# Nanobody design against a polymerase beta nucleotidyltransferase domain-containing protein

The target was a polymerase beta nucleotidyltransferase domain-containing protein from Candidatus Methanofastidiosa.

Target sequence: MSDPLIDKFQKEAVPIIIKEFKPNRLILFGSRIKGNVRADSDIDVILISPFFENIKSVNRMSIFLKKVPFKKHIDYLCYTNEEFNIIQEESGIIQSALKNSLDVEV

Starting nanobody, numbered sequentially along the chain: QVQLVESGGGLVQAEGSLRLSCLVSGDIFDPYVLGWYRQAPGKQREFVARIYSDDDTRYADSVRGRFTISKDNSKKTLYLQMGSLQPEDTAVYYCRLYWYRTYWGQGTQVTVSS

Predicted complex (target, then binder):
């Protein structure tokens, strides 16, 4: 239940994410949420925000990393609502990720 | 200890108005997100409105133009001005706050009669 890296992410990164992206949803997933954690495991994130509506998909990673300094690597996927509505119906990988996920109720 | 206490609910006629208040007690100054959610009987809780620490706002499509969210940090109070109320707005309304985690109030009943 208590993962120090997730706690640190929520304390340090989430406030910045809220300020810069005002997301509709912020979802944590992957091995850290499932509890199968090695010390070197990354945080897996789905960020859903209207911020990205006029930003090409290839540019989203660099914008996120510039705005959200966090020492550990973040494996993240940035979508608009409309994009996420589509991908969650079409992608088995996303569907599987959502089965064991933590929605940070931002 | 953080507590959220809603007030201002009640019975109102269709097309009427109500103003909800949510008092935030505890050691929170200028929370990152404050908001209102609602839950009608037999339905899932749904988003109504939210306001950020920089006063930017978001609304559900079903309430846009009719409801106004606001806050007064000096009084530690969140407000929801609800106008042009319809029977479909009948629900328990919950105050919500994000400050490193999410806090919920106990809710206040709003009933709109036709």
């Amino acid at each position: 239940m208590s993962d120090p890296l997730i706690d640190k992410f929520q304390k340090e990164a989430v406030p910045i994410i809220i300020k810069e992206f005002k997301p509709n949803r912020l979802i944590l997933f992957g091995s850290r949420i499932k509890g199968n954690v090695r010390a070197d495991s990354d945080i897996d994130v789905i960020l859903i925000s209207p911020f990205f509506e006029n930003i090409k998909s290839v540019n989203r990673m660099s914008i996120f990393l510039k705005k959200v300094p966090f020492k550990k690597h973040i494996d993240y996927l940035c979508y608009t609502n409309e994009e996420f509505n589509i991908i969650q119906e079409e992608s088995g990988i996303i569907q599987s990720a959502l089965k064991n996920s933590l929605d940070v109720e931002v | 200890q953080v507590q959220l206490v809603e007030s201002g609910g009640g019975l109102v006629q269709a097309e009427g108005s109500l103003r909800l208040s949510c008092l935030v007690s505890g050691d929170i100054f200028d929370p990152y997100v404050l908001g209102w959610y609602r839950q009608a009987p037999g339905k899932q809780r749904e988003f109504v409105a939210r306001i950020y620490s920089d006063d930017d706002t978001r609304y559900a499509d079903s309430v846009r133009g009719r409801f106004t969210i606001s806050k007064d940090n000096s009084k530690k109070t969140l407000y929801l001005q609800m106008g042009s109320l319809q029977p479909e707005d009948t629900a328990v309304y919950y105050c919500r706050l994000y400050w490193y985690r999410t806090y919920w109030g106990q809710g206040t009943q709003v009933t709109v009669s036709s």

All structures and binding outcomes here were computed, and none was measured in an assay.

## The region around target K22 and I18

Step 1 introduced D54N in the binder's CDR2, and the variant was predicted to rank far below the starting design. D54 had formed a salt bridge with K22, in a loop of the target. With asparagine there, the binder could not be placed reliably on the target. Asparagine is nearly the size of aspartate but neutral, which suggested that the negative charge mattered. The mutation was dropped.

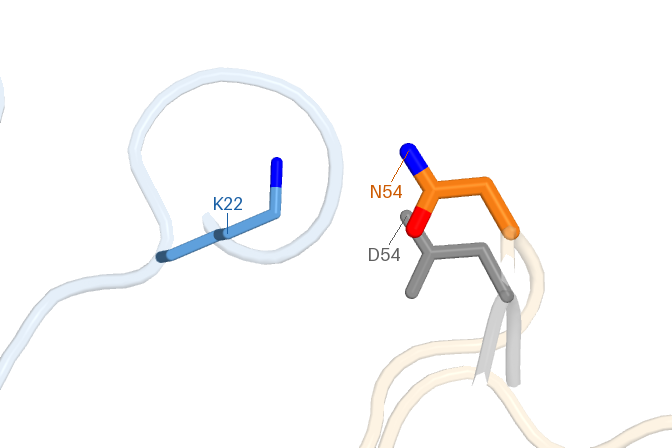
D54N beside target K22, with the old side chain in gray, the new one in orange and the target's residues in blue. The close-ups each come from a single predicted structure, whose polar contacts are dashed; only those that persist from model to model count as bonds in the text.

In step 2, predicted binding under Y98N, in CDR3, was impaired. Y98 had rested against V14 and I18, hydrophobic residues on a target helix, and the variant had no dependable binding position. A short, polar asparagine was probably a poor partner for such a nonpolar surface, and tyrosine stayed.

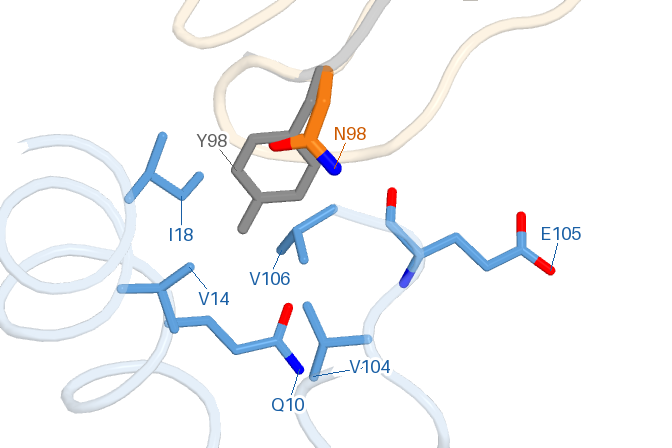
Y98N laid onto the earlier design's pose, with target Q10, V14, I18, V104, E105 and V106.

Step 3 tested R58Y in CDR2, and the modelled interaction was essentially unaffected. R58 had only grazed target K22, and the tyrosine made a similarly faint contact with N24. Elsewhere, binder R50 gained a hydrogen bond to N24. Position 58 seemed too peripheral for this exchange of a charge for a ring to matter, and the mutation was not kept.

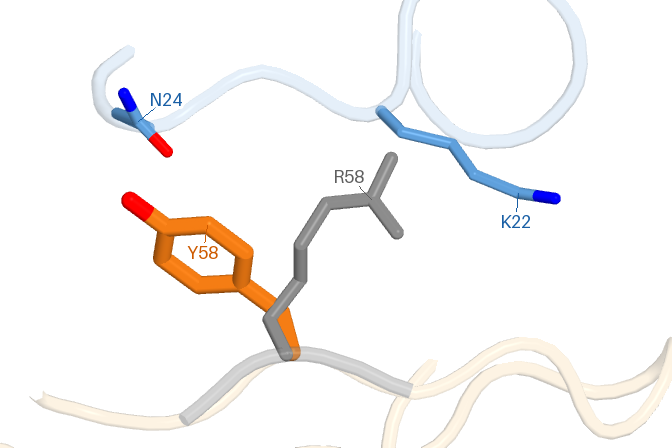
R58Y with target K22 and N24.

Step 4 combined Y52F and D54P in CDR2, a pair that appeared to disfavor binding strongly in the prediction. Y52 had lain against target I18 and K22, while D54 paired with the charge of K22. The variant had no credible docking arrangement. Phenylalanine removed a hydroxyl, and proline both removed a charge and constrained the backbone. Losing the salt bridge may have been enough, as step 1 suggested, but the effects could not be separated. Both mutations were discarded.

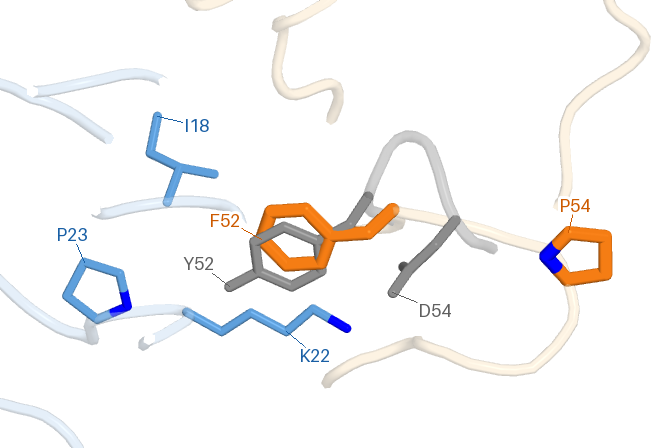
Y52F and D54P laid onto the earlier design's pose, with target I18, K22 and P23.

## The CDR3 tip and CDR2 position 54

According to the prediction, Y100F in step 5 made the binder no better or worse at holding the target. This CDR3 tyrosine had leaned on K11 and P15 of the target helix, and phenylalanine did the same. The hydroxyl apparently added little, and the starting sequence remained the best design so far.

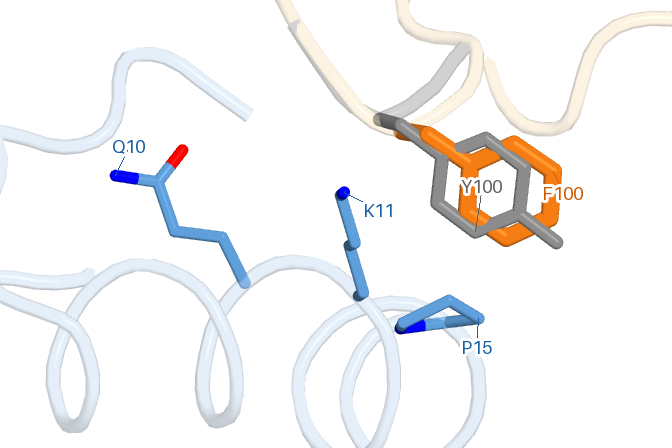
Y100F with target Q10, K11 and P15.

In terms of predicted binding, Y100S in step 6 was an improvement over the best design so far. Serine gave up the ring's packing against target K11 and P15 and merely brushed Q10 and K11. Meanwhile, binder R96 and the framework residue W104 gained close contact with target E105. Since either aromatic ring fared less well than serine, a small side chain may have let the binder settle more comfortably toward the end of the target chain. Y100S was carried forward.

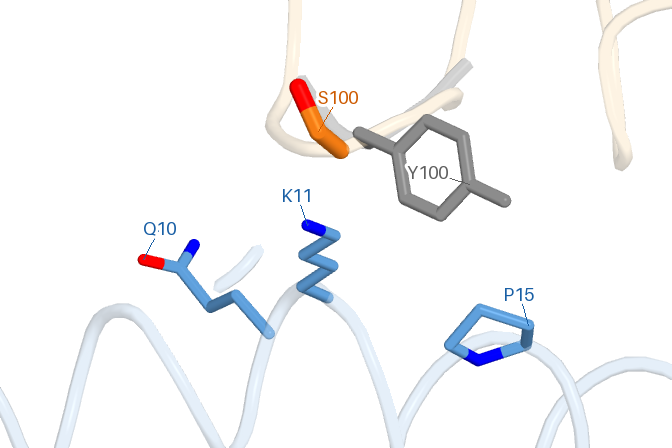
Y100S with target Q10, K11 and P15.

With D54E in step 7, the binder was predicted to rank far below the best design so far, now the Y100S variant. The aspartate's salt bridge with target K22 gave way to an uncertain placement of the whole binder. Glutamate keeps the negative charge but is one methylene longer, so charge alone was apparently insufficient. The reach of the side chain, or its effect on the shape of the loop, probably mattered too. D54 was retained.

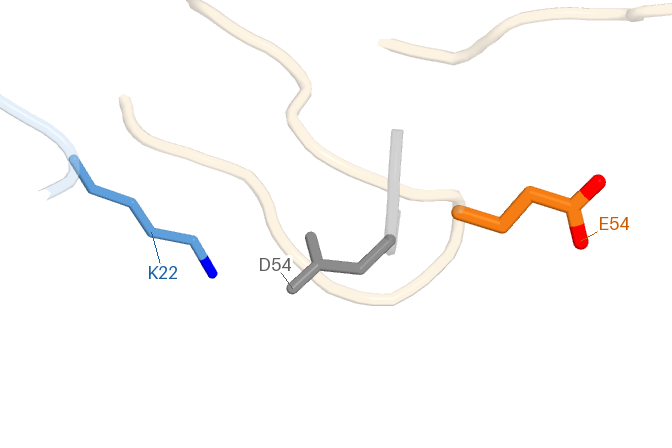
D54E laid onto the earlier design's pose, with target K22.

In step 8, computed binding under Y98L was preserved, although the contacts shifted. In the Y100S design, Y98 had hydrogen-bonded to the backbone of target Q10 and nestled against V14, I18, V104 and V106. Leucine lay against E105 and V106 instead. In CDR1, binder Y32 lost its contacts with target P15 and I18, and V33 lost I18. In exchange, binder D30 formed a salt bridge with target K19, P31 met the same lysine, and R96 formed a salt bridge with target E105.

These gains may have offset the losses. Together with Y98N, the result suggested that position 98 needed a sizeable hydrophobic side chain, though not necessarily a ring. Y98L was not adopted.

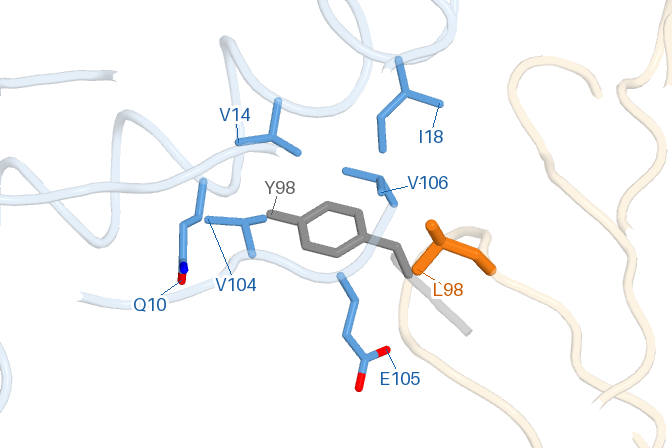
Y98L with target Q10, V14, I18, V104, E105 and V106.

Step 9 introduced W99Y in CDR3, and the predicted interaction suffered. W99 had made only marginal contact with target P15, and the tyrosine had no consistent partner. Binder V33 also lost its contact with target I18. The larger ring may have helped support the neighboring loops, but these small contact changes did not clearly explain the decline. W99 stayed.

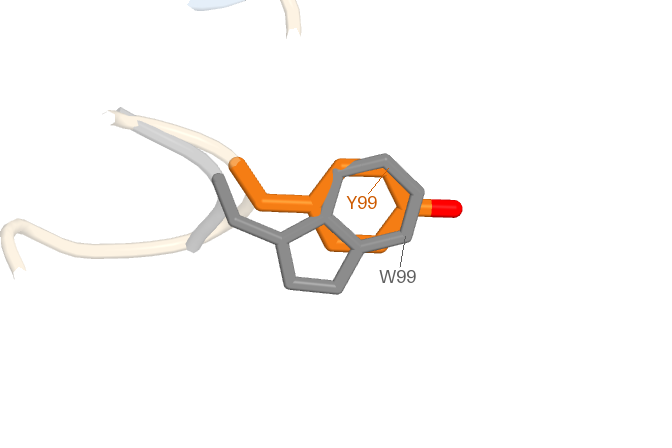
W99Y, with no target residue close enough to be drawn.

## CDR2 and the target loop at K22 and P23

Taken on its own, R50Q in step 10 appeared to disfavor binding heavily in the model. This CDR2 arginine had sat at the edge of contact with target P23, N24 and V106, yet the glutamine variant had no well-defined position on the target. Such light contacts did not account for so large a loss. Arginine's length, charge or hydrogen-bond donors may have been needed here, and it was kept.

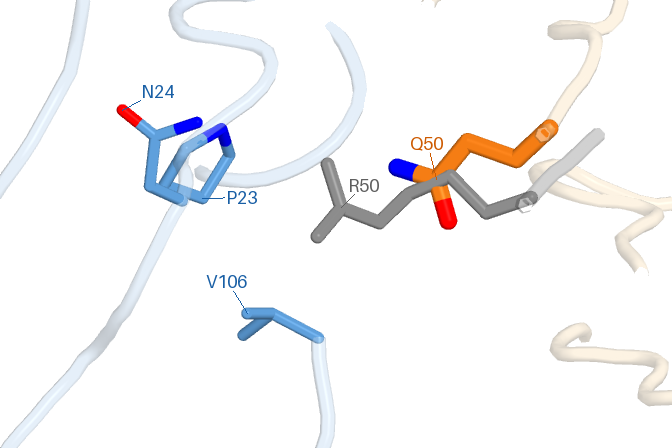
R50Q with target P23, N24 and V106.

According to the prediction, D56Q in step 11 made the binder much worse at holding the target. Like its CDR2 neighbor D54, D56 had formed a salt bridge with target K22. With the longer, neutral glutamine, no trustworthy complex emerged. The lysine seemed to need both aspartates, with neither able to cover for the other, and the mutation was rejected.

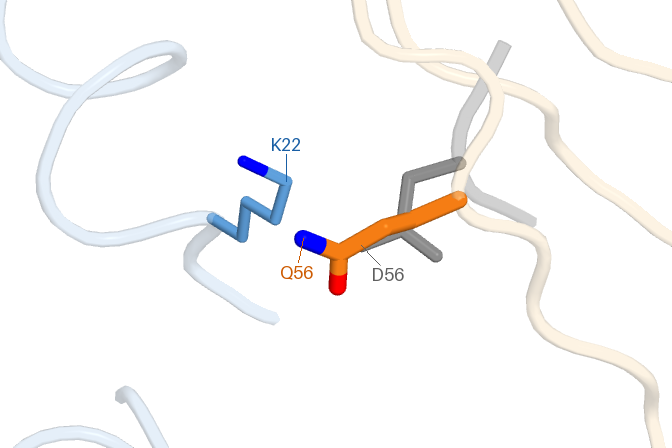
D56Q with target K22.

For predicted binding, D54S in step 12 was a large step backward from the best design so far. Serine can form hydrogen bonds but cannot replace a salt bridge to target K22, and the binder's placement again became unreliable. Asparagine, glutamate and serine had now each fared badly as single mutations, pointing to a need for both the charge and the geometry of aspartate. D54 stayed.

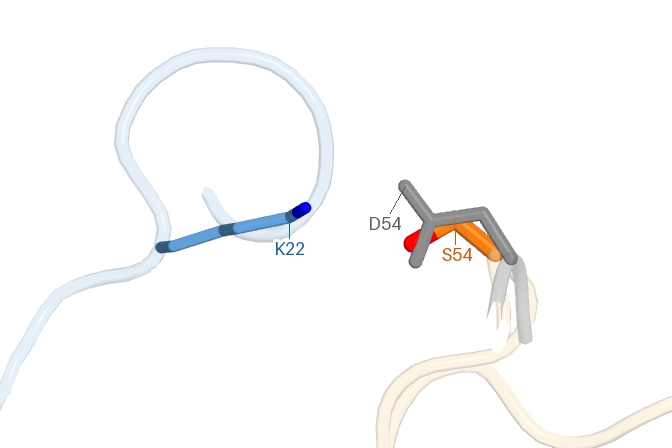
D54S laid onto the earlier design's pose, with target K22.

With R50F and Y52F together in step 13, the binder was predicted to fall far below the best design so far. R50 had skimmed target P23, N24 and V106, and Y52 had pressed against I18 and K22. The variant could not be docked with any certainty. The pair stripped a charge and a hydroxyl from CDR2, and losing the arginine may have sufficed, given R50Q. Y52F was never tested alone, so its own effect remained unknown. Neither mutation was kept.

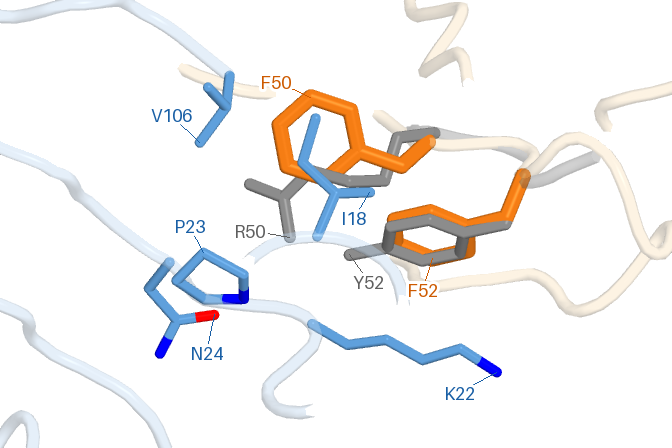
R50F and Y52F laid onto the earlier design's pose, with target I18, K22, P23, N24 and V106.

## The target helix and the chain end at E105 and V106

Step 14 paired Y32H in CDR1 with R96N in CDR3, and predicted binding was improved. The smaller histidine ring kept the tyrosine's contacts with target P15 and I18. R96 had hydrogen-bonded to the backbone of target E105 and V106 and lain against E105, whereas asparagine only just reached them. Elsewhere, binder V33 gained contact with V106, and framework R45 formed a salt bridge with E105.

Removing the long arginine may have let other binder residues engage the end of the target chain, but neither mutation could be credited separately. Both were carried forward alongside Y100S.

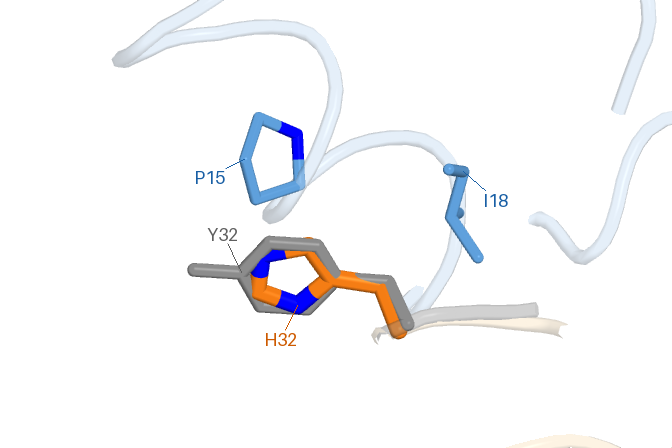
Y32H with target P15 and I18.

Step 15 changed position 96 again, with N96Y, and the computed interaction benefited. Where asparagine had hardly reached target E105 and V106, tyrosine hydrogen-bonded to the backbone of V106 and sat against that residue. Framework Y37 lost its own hydrogen bond to the V106 backbone but gained contact with E105, and binder V33 lost contact with target I18. Tyrosine probably suited the site because it offered both a nonpolar ring for the valine and a hydroxyl for the backbone. This variant became the best design so far.

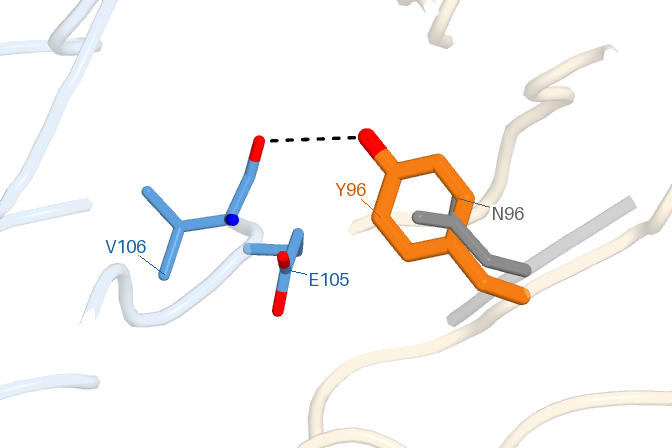
N96Y with target E105 and V106.

Taken together, F29S in CDR1 and W99Y in CDR3 appeared to be binding-neutral in the prediction for step 16. Neither residue at position 29 had a lasting target contact. W99 had been in slight contact with target Q10 and P15, which the tyrosine did not maintain, while binder Y98 gained packing against Q10. W99Y alone had been unfavorable in step 9, so either F29S or the mutations adopted since may have absorbed its cost. The pair was not kept.

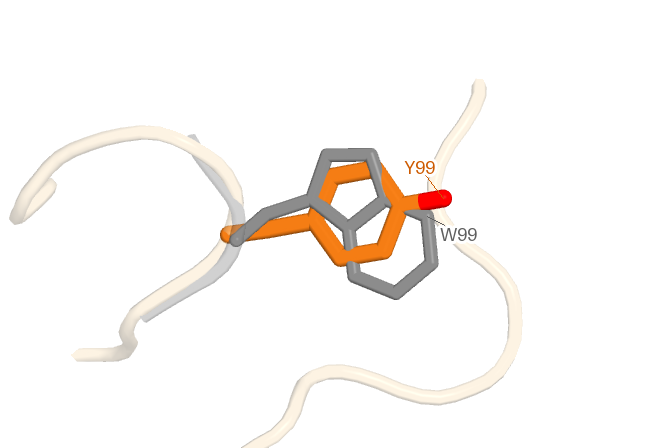
W99Y, with no target residue near enough to appear.

In step 17, the prediction was that T102H, in CDR3, made the binder far worse at holding the target. T102 had hydrogen-bonded to the backbone of target E105, and the histidine variant had no convincing bound arrangement. A backbone hydrogen bond demands close, well-aligned approach, which the bulkier ring probably could not provide. Threonine stayed.

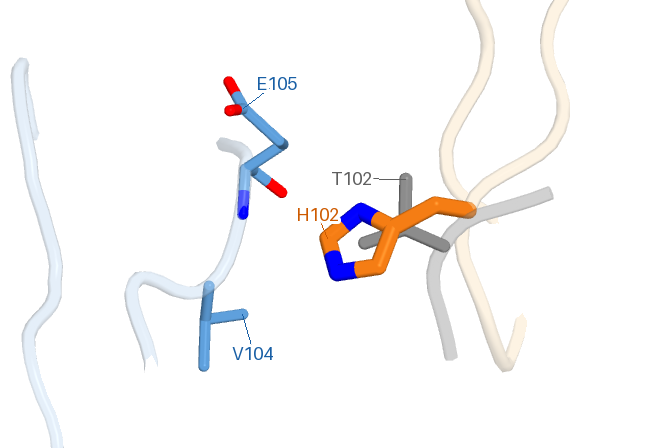
T102H with target V104 and E105.

## The resulting design

The best design overall came from step 15 and differed from the start by Y32H, R96Y and Y100S. It was predicted to bind far better than the starting nanobody, and its interface was modelled with confidence.

Final sequence: QVQLVESGGGLVQAEGSLRLSCLVSGDIFDPHVLGWYRQAPGKQREFVARIYSDDDTRYADSVRGRFTISKDNSKKTLYLQMGSLQPEDTAVYYCYLYWSRTYWGQGTQVTVSS

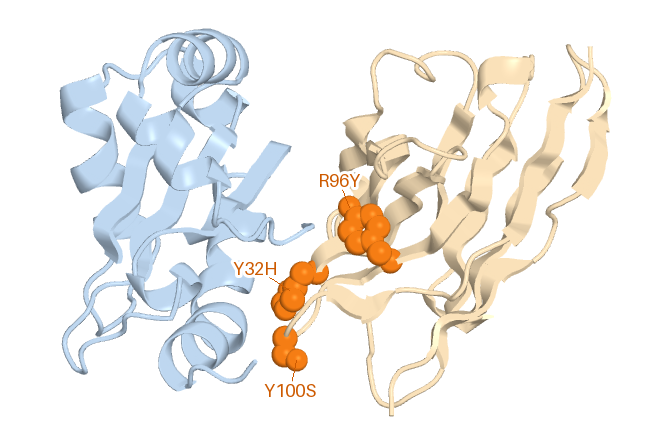
The whole final complex, with the target in pale blue, the binder in pale orange and the side chains that differ from the start as orange spheres.

## What this target wants from a binder

Around target K22, the predictions favored aspartates at both binder positions 54 and 56, with Y52 lying against I18 and K22. They also favored arginine at 50, which in the final design hydrogen-bonded to target N24 and the backbone of P23. Every variant that altered position 50, 54 or 56 was far worse in predicted binding, so even conservative substitutions there looked best avoided.

Along the target helix, the predictions favored a large hydrophobic residue at binder position 98, where tyrosine spanned V14, P15, I18, V104 and V106 and hydrogen-bonded to the Q10 backbone. Leucine was tolerated there and asparagine was disfavored. Tyrosine or histidine at 32 could cover target P15 and I18. Beside target K11, a small serine at 100 was preferred to an aromatic ring, and tryptophan remained the safer choice at 99.

At target E105 and V106, the predictions favored tyrosine over asparagine at binder position 96, and a compact threonine over histidine at 102, each hydrogen-bonding to the target backbone. Binder V33 supported these residues at V106, while framework Y37 and W104 lay against E105 and R45 supplied its salt bridge.